Engineer: The target is an XRE family transcriptional regulator from Bacillota, possibly a single domain of it.

Target sequence: MISYRPFYETLYKKNITEYALIFKHGIPANTIHRMKHGEAITTKTLDVLCNILDCPVSDIIEFVKSDS

Starting antibody Fv, numbered sequentially along each chain: VH: QVQLQQSGAELMKPGASVKISCKATGYTFTGSFMEWVKQRPGHGLEWIGEILPSLGVTNYNEKFKGKATFTADTSSNTAYMQLSSLTSEDSAVYYCAREIIETLTPFAYWGQGTSVTVSS VL: DIKMTQSPSSMYASLGERVTITCKASQDISGLLSWFQQKPGKSPKTLIYRASKLYDGVPSRFSGSGSGQDYSLTISSLEYEDMGIYYCLQGFDDPLTFGSGTKLEIK

This is the structural model for those sequences.
């Protein structure tokens, strides 16, 4: 499964709140809501987030193997 | 109706550990940060940190790293904060609080508070 | 850390009076400021979010304003139940930080 755990660790490392992403940087609140619920985002969203946070995609998402 | 119900008051000895619970009802537990706040008389409110139960992500105010540890149990909709190596400086009322991201409302809902008293 | 300077630290006001409480941030917080009311022995309650948005169930006599570094909470006509301690909070940068509080008393 795709996890957004790296995204939140990147925010905390950079002292950026999700509220600032939405209000200052214009990320839709629904996008943040989807990420918090582990729901899908687009590669367009990845591009935007990497540009705002000045980071690679691996700092936004990771693949986590599920046990069967 | 959203409610945050915290565990009861604790009387503790120096050097001990305490675990405070915060049970959420009336909304989805896993999709919002649970915030933790300390209040001592004369010191106002201090943000301790937060946990996002859906992802298991924790973020601590540097001032409280090593003092506070957050966990959550999604099956019971309960967040926990453990305070370790208690001293008199840890005597306070501790609150949990919950955000609403859709309206950009941090600390929208507050628990009733848990009083921790550390005595010699 | 963003420092929130809240003024006054305490005040006395008469019923029906207009009351204004201010909060100054040490840097621009882009309107990401909340106001809370705490009555004795109770947990804080949300009044205002995003500087000027009234939280559900809060009386319309409460209003918030401000931008950049300077924010205020106004009670247009003070009522007895408005006594308590008022706190601001910035949500712009981690760590989240509160103002030191304003104690509002009826004289």
């Amino acid at each position: 499964m795709i996890s957004y755990r790296p995204f939140y660790e990147t925010l905390y490392k950079k002292n950026i709140t999700e509220y600032a992403l939405i209000f200052k940087h214009g990320i839709p609140a629904n996008t943040i809501h989807r990420m918090k619920h582990g729901e899908a985002i687009t590669t367009k969203t990845l591009d935007v987030l990497c540009n705002i946070l000045d980071c690679p995609v691996s700092d936004i998402i990771e693949f986590v193997k599920s046990d069967s | 109706q959203v409610q945050l119900q915290q565990s009861g008051a604790e009387l503790m000895k120096p050097g001990a550990s305490v675990k405070i619970s915060c049970k959420a009802t009336g909304y989805t537990f896993t999709g919002s940060f649970m915030e933790w706040v300390k209040q001592r008389p004369g010191h106002g409110l201090e943000w301790i940190g937060e946990i996002l139960p859906s992802l298991g992500v924790t973020n601590y105010n540097e001032k409280f790293k090593g003092k506070a540890t957050f966990t959550a149990d999604t099956s019971s909709n309960t967040a926990y904060m453990q305070l370790s190596s208690l001293t008199s400086e840890d005597s306070a009322v501790y609150y949990c609080a919950r955000e609403i991201i859709e309206t950009l409302t941090p600390f929208a809902y507050w628990g009733q508070g848990t009083s921790v008293t550390v005595s010699s | 850390d963003i420092k929130m300077t809240q003024s006054p630290s305490s005040m006395y006001a008469s019923l029906g009076e207009r009351v204004t409480i201010t909060c100054k941030a040490s840097q621009d917080i882009s309107g990401l400021l909340s106001w809370f009311q705490q009555k004795p022995g109770k947990s804080p309650k949300t009044l205002i979010y995003r500087a000027s948005k009234l939280y559900d169930g809060v009386p319309s006599r409460f209003s918030g304003s401000g931008s950049g570094q300077d924010y205020s909470l106004t009670i247009s006509s003070l009522e007895y139940e408005d006594m308590g301690i008022y706190y601001c909070l910035q949500g712009f940068d981690d760590p989240l930080t509160f103002g030191s509080g304003t104690k509002l008393e009826i004289k």

Analyst: Every structure and outcome here is a computed prediction, not a measurement.

Engineer: What does heavy-chain L52V do?

Analyst: The modelled interaction gets much weaker. Leu52, in CDR-H2, rests against the target's Tyr8 and Lys36, and with valine there is no reliable pose. The shorter side chain probably cannot reach those residues as well. We keep the starting design.

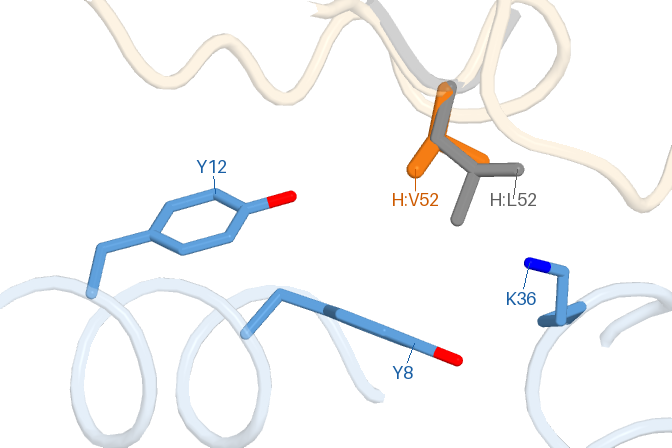
Heavy-chain L52V overlaid on the earlier pose near target Tyr8, Tyr12 and Lys36, with the old side chain gray, the new one orange and target residues blue. Only one of the repeated predictions is pictured each time, with dashes for its possible hydrogen bonds; the text follows the consensus of the predictions, so the two can differ.

Engineer: And heavy-chain I101T+T105S, in CDR-H3?

Analyst: This candidate's modelled interaction is far weaker, with no dependable placement. Ile101 nestles among the target's Glu18, Tyr19, Ile22, Ile32 and His33, while Thr105 only grazes target Tyr19. I suspect the smaller, polar threonine suits that largely hydrophobic patch poorly, but the pair leaves the cause open.

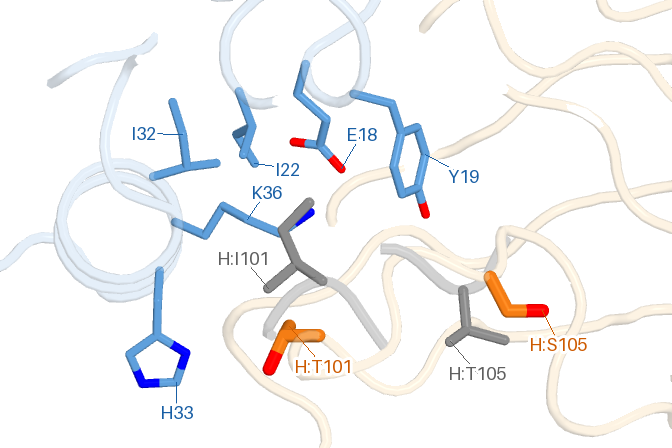
Heavy-chain I101T+T105S overlaid on the earlier pose, with target Tyr19, Ile22, Ile32 and His33.

Engineer: What about heavy-chain F33N+V57K?

Analyst: It weakens the modelled interaction sharply, leaving the pose uncertain. Phe33, in CDR-H1, lies against target Tyr8, Glu18 and Lys36, and Val57, in CDR-H2, against target Arg5 and Tyr8. Asparagine gives up the aromatic surface, and lysine brings positive charge near an arginine. Either could be responsible.

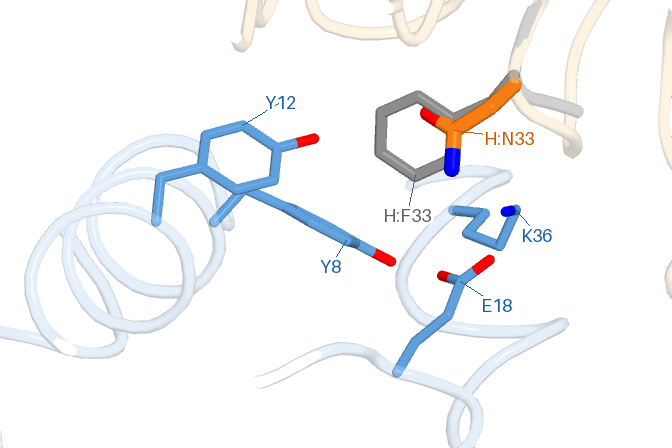
Heavy-chain F33N overlaid on the earlier pose, with target Tyr8, Tyr12, Glu18 and Lys36.

Engineer: How does heavy-chain E102P fare?

Analyst: The modelled interaction becomes much weaker, and no convincing complex emerges. Glu102 touches and hydrogen-bonds to the target's His33. Proline cannot make that side-chain bond, and it also constrains the backbone, which may distort CDR-H3 right beside Ile101.

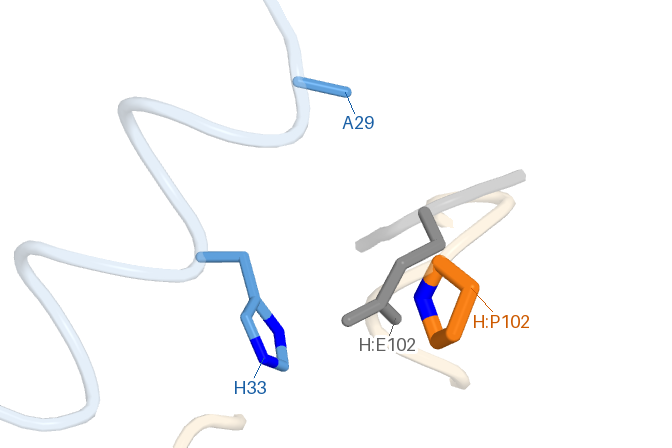
Heavy-chain E102P overlaid on the earlier pose, with target Ala29 and His33.

Engineer: Suppose we make heavy-chain F33Y.

Analyst: Then the modelled interaction gets weaker. Tyrosine keeps the contact with target Lys36 but loses target Tyr8 and Glu18, and heavy-chain Leu55 comes away from target Tyr4. The added hydroxyl seems hard to accommodate here. The starting design remains the best design so far.

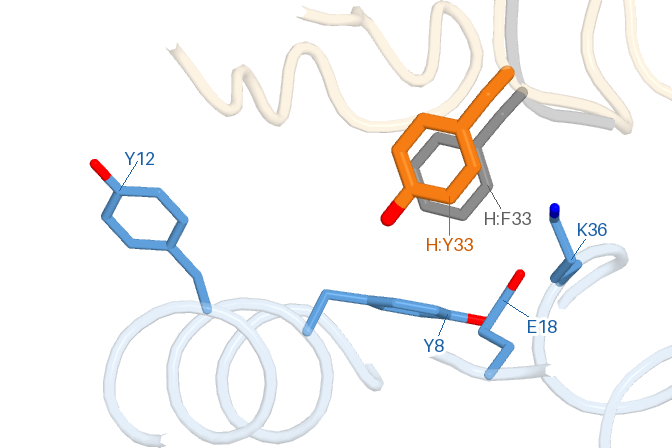
Heavy-chain F33Y, with target Tyr8, Tyr12, Glu18 and Lys36.

Engineer: What happens with heavy-chain L104A?

Analyst: A large weakening of the modelled interaction follows, with no trustworthy pose. Leu104, in CDR-H3, covers the target's Tyr19, Ile22 and Phe23, a hydrophobic face of one helix. Alanine's methyl group is presumably too small to do that.

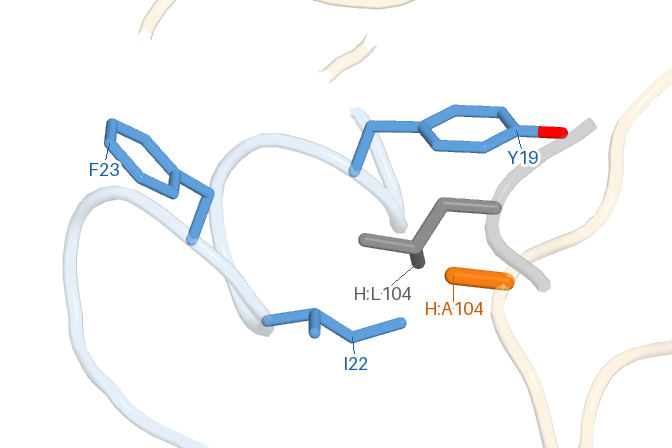
Heavy-chain L104A, with target Tyr19, Ile22 and Phe23.

Engineer: And light-chain R50P, in CDR-L2?

Analyst: The modelled interaction gets stronger, and this becomes the best design so far. Proline sits against the target's Phe23, as arginine did. Light-chain Tyr49 gains contact with target Tyr19 and Phe23, while heavy-chain Leu104 loses target Tyr19. The benefit may come from this local repacking more than from proline's own contact.

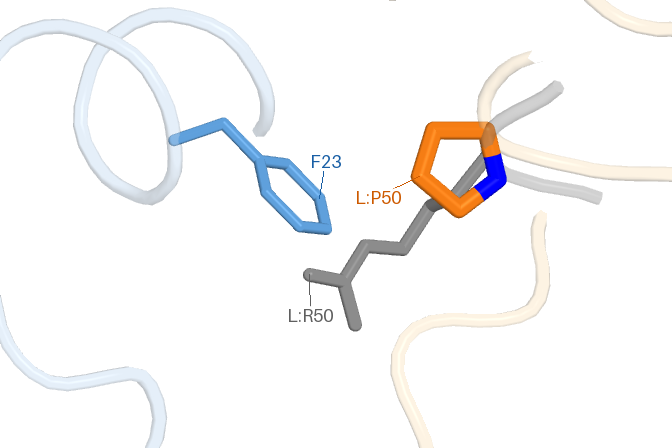
Light-chain R50P, with target Phe23.

Engineer: On top of that, what does light-chain S30D+G91A do?

Analyst: It strengthens the modelled interaction, so both mutations are carried forward. Ala91, in CDR-L3, keeps glycine's backbone hydrogen bond to target Thr17 and adds contact with target Tyr19. In CDR-L1, Ser30 skimmed target Lys24, and Asp30 skims both it and target Phe23. The extra methyl or the negative charge near lysine could help, and I cannot separate them.

Elsewhere, heavy-chain Leu104 regains target Tyr19, heavy-chain Glu102 stops packing against target His33, and light-chain Tyr49 loses its recent contacts.

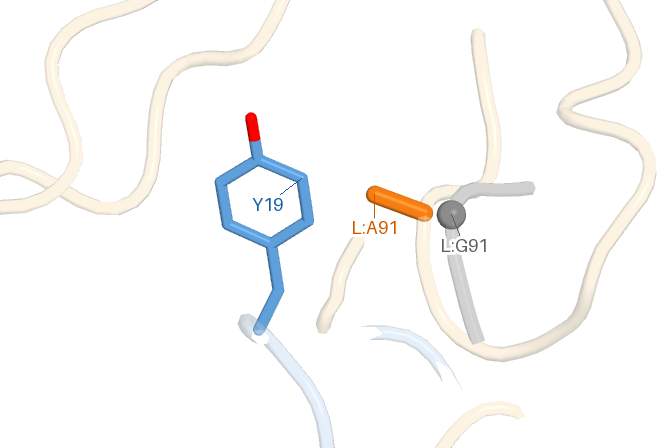
Light-chain G91A, with target Tyr19.

Engineer: What about light-chain L32V+A91L?

Analyst: The modelled interaction is about the same. Val32, in CDR-L1, retains leucine's contacts with target Tyr19 and Phe23 but loses target Ala20. Leu91 meets target Thr17 and Tyr19 as alanine did, while heavy-chain Leu104 slips off that tyrosine. Shrinking one side chain may offset enlarging the other. Neither mutation is kept.

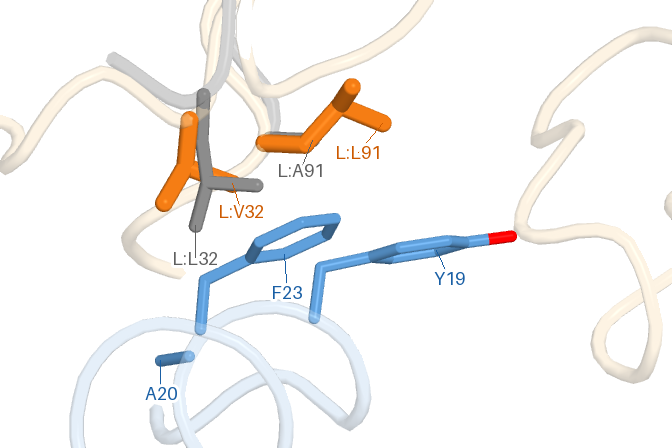
Light-chain L32V+A91L, with target Tyr19, Ala20 and Phe23.

Engineer: How does heavy-chain F33Y+P106H come out?

Analyst: Its modelled interaction is far weaker, and the pose is unresolved. In the best design so far, Phe33 touches target Tyr8, Tyr12, Glu18 and Lys36, and Pro106, in CDR-H3, leans on target Tyr19. F33Y alone was unfavorable earlier. A larger, polar histidine may add to the trouble, though P106H is not isolated.

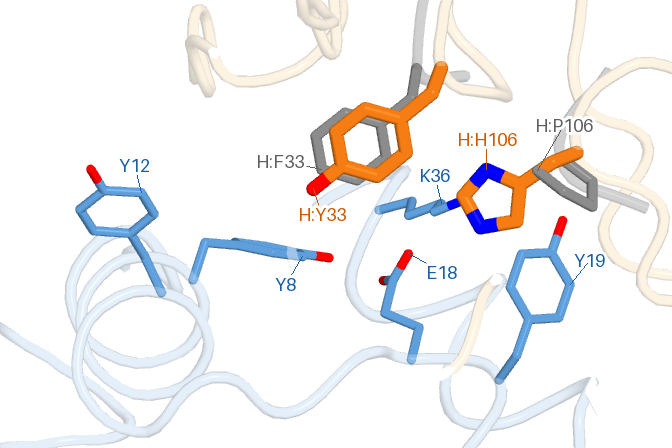
Heavy-chain F33Y+P106H, with target Tyr8, Tyr12, Glu18, Tyr19 and Lys36.

Engineer: And heavy-chain G31N+E99Y?

Analyst: The modelled interaction weakens greatly, with no credible pose. Gly31, in CDR-H1, only brushes target Lys36 and His37. Glu99, in CDR-H3, forms a salt bridge with that lysine, despite lying near the target's like-charged Glu18. Tyrosine would remove the repulsion but also the bridge, and add bulk. That is my likelier explanation, although Asn31 may contribute.

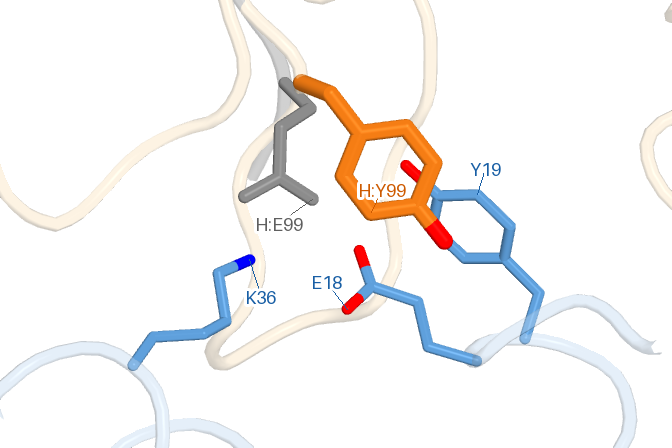
Heavy-chain E99Y overlaid on the earlier pose, with target Glu18, Tyr19 and Lys36.

Engineer: What does light-chain D93K+D94Y do in CDR-L3?

Analyst: The modelled interaction gets stronger, making this the best design so far. Asp94 contacted only target Asn15. Tyr94 preserves their backbone-to-backbone hydrogen bond and spreads over target Tyr12, Asn15, Ile16 and Thr17. Lys93, like the aspartate before it, hardly meets target Asn15 and Thr17. The ring's broader coverage is a plausible cause, though both mutations arrive together.

Heavy-chain framework Tyr60 also gains a backbone hydrogen bond to target Tyr12, and light-chain Asp30 settles against target Lys24. Heavy-chain Phe33 and Val57 lose target Tyr12, and Val57 also leaves target Arg5.

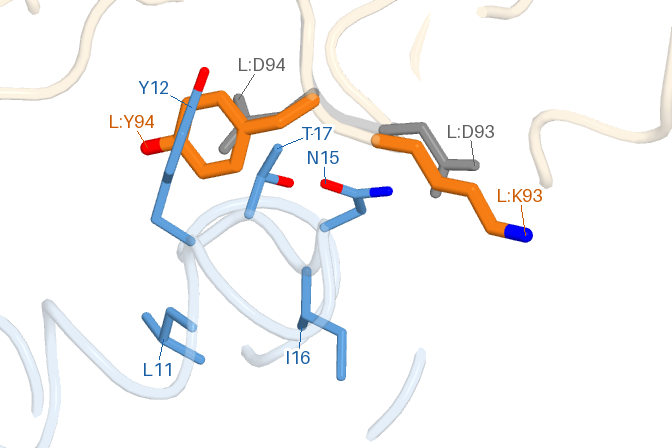
Light-chain D93K+D94Y, with target Leu11, Tyr12, Asn15, Ile16 and Thr17.

Engineer: What about heavy-chain G31A + light-chain P50R?

Analyst: The modelled interaction hardly changes. Ala31 rests on target Lys36 and His37, which glycine only brushed. Pro50 has no consistent target contact by now, whereas arginine reaches target Phe23. Meanwhile light-chain Ala51 loses that phenylalanine and heavy-chain Ile101 loses target Ile32. Gains and losses may cancel, and the candidate is set aside.

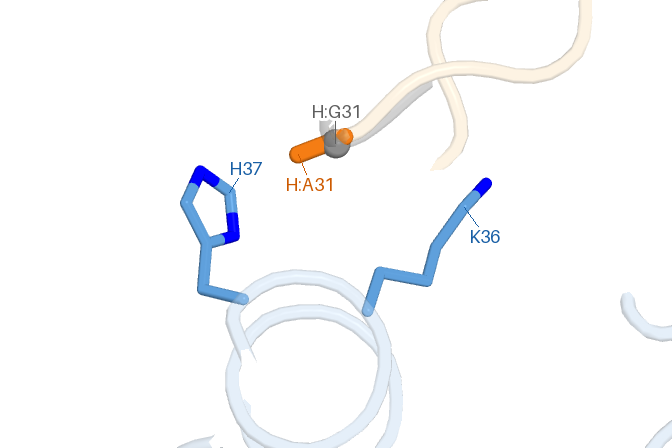
Heavy-chain G31A, with target Lys36 and His37.

Engineer: And heavy-chain G31A+L52F?

Analyst: This leaves the modelled interaction about level, so neither is kept. Ala31 touches target His37, and Phe52 retains leucine's contacts with target Tyr8 and Lys36. Heavy-chain Val57 regains target Arg5, but heavy-chain Phe33 loses target Glu18 and Lys36, and heavy-chain Ser54 loses its hydrogen bond to that lysine's backbone. Position 52 seems to accept a larger hydrophobic residue better than a smaller one, at some cost to its neighbors.

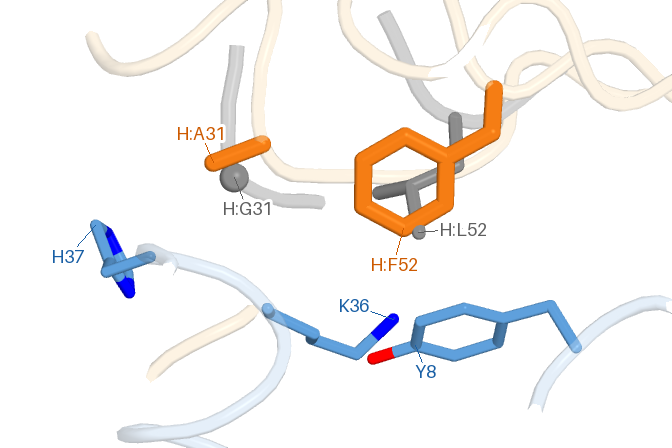
Heavy-chain G31A+L52F, with target Tyr8, Lys36 and His37.

Engineer: What happens with heavy-chain S32G + light-chain Y94D?

Analyst: The modelled interaction gets weaker, and we keep neither. Heavy-chain position 32 just grazes target Lys36 either way. Asp94 holds on to target Asn15 but gives up target Tyr12, Ile16 and Thr17. Heavy-chain Tyr60 loses its hydrogen bond, while heavy-chain Phe33 and Val57 recover their earlier contacts. Since light-chain Lys93 is still present, this supports a role for Tyr94, although S32G could share the blame.

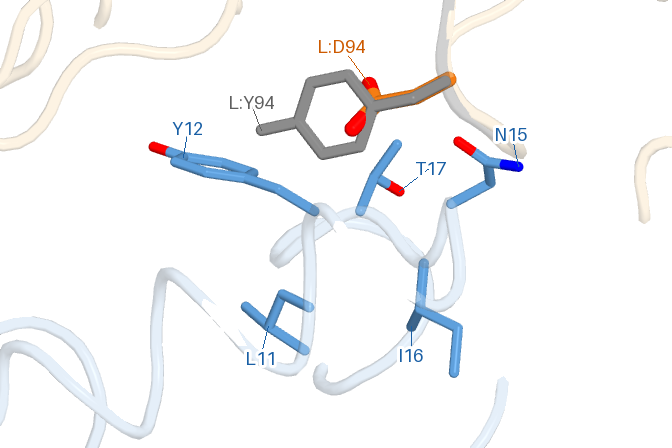
Light-chain Y94D, with target Leu11, Tyr12, Asn15, Ile16 and Thr17.

Engineer: How does light-chain P50R do by itself?

Analyst: There is no real change in the modelled interaction, so proline stays. Arginine picks up target Phe23 as light-chain Ala51 lets it go, and heavy-chain Val57 regains target Arg5. Proline's earlier advantage apparently depends on its surroundings, which have since changed.

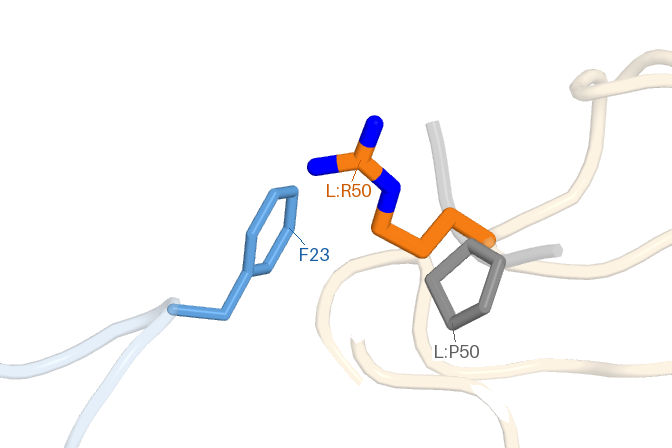
Light-chain P50R, with target Phe23.

Engineer: And heavy-chain G31A alone?

Analyst: The modelled interaction holds steady, and glycine stays. Alanine turns a glancing approach to target Lys36 and His37 into packing, with no other contacts changing. The contacts don't explain why this brings no benefit.

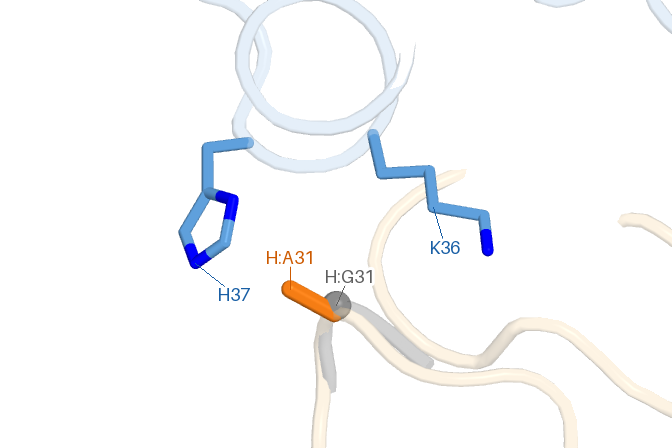
Heavy-chain G31A, with target Lys36 and His37.

Engineer: What does heavy-chain E102R do?

Analyst: The modelled interaction is essentially unchanged, and the mutation is not kept. Glu102 now only skims target Ala29, and arginine finds no consistent partner. Tolerance of a charge reversal suggests that proline's earlier effect came from the backbone, although the glutamate still had its bond to target His33 then.

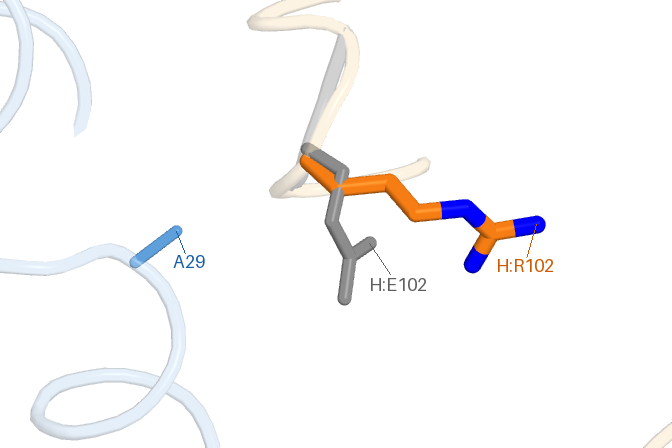
Heavy-chain E102R, with target Ala29.

Engineer: Which design is best overall?

Analyst: The one carrying light-chain S30D+R50P+G91A+D93K+D94Y, with the heavy chain unchanged. Its modelled interaction is much stronger than the starting design's, and its interface is predicted with confidence.

Final sequence: VH: QVQLQQSGAELMKPGASVKISCKATGYTFTGSFMEWVKQRPGHGLEWIGEILPSLGVTNYNEKFKGKATFTADTSSNTAYMQLSSLTSEDSAVYYCAREIIETLTPFAYWGQGTSVTVSS VL: DIKMTQSPSSMYASLGERVTITCKASQDIDGLLSWFQQKPGKSPKTLIYPASKLYDGVPSRFSGSGSGQDYSLTISSLEYEDMGIYYCLQAFKYPLTFGSGTKLEIK

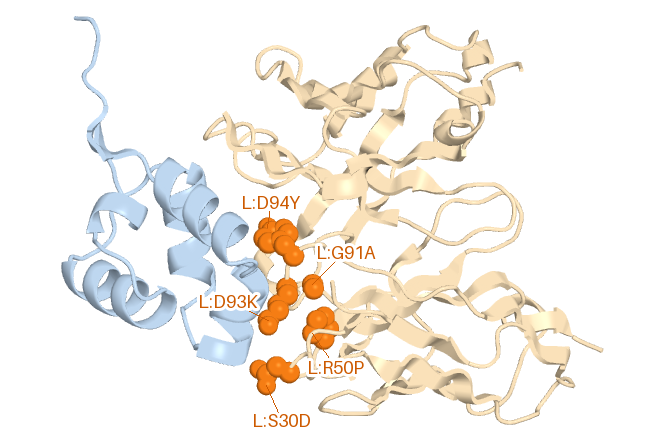
The whole final complex, with the target pale blue, the binder pale orange and side chains that differ from the start as orange spheres.

Engineer: So what does this target want from a binder?

Analyst: The predictions favor hydrophobic coverage of its helices. Around target Tyr8 and Lys36, that means phenylalanine at heavy-chain 33 and a leucine-sized or larger residue at heavy-chain 52, with heavy-chain Glu99 supplying a salt bridge to the lysine. Around target Tyr19, Ile22 and Phe23, it means substantial aliphatic side chains such as heavy-chain Ile101 and Leu104.

On the light chain, they favor an aromatic residue at 94 across target Tyr12, Asn15, Ile16 and Thr17, a nonpolar one at 91 against target Tyr19, and aspartate at 30 near target Lys24, though each was introduced in a pair. Light-chain positions 91, 92 and 94 also hydrogen-bond through their backbones to the target's loop. Proline at light-chain 50 helps early but is later interchangeable with arginine.

The predictions argue against shrinking heavy-chain Leu52 or Leu104, adding a hydroxyl to heavy-chain Phe33, or placing proline at heavy-chain 102. Less certainly, they discourage making heavy-chain Ile101 polar or giving up the Glu99 salt bridge.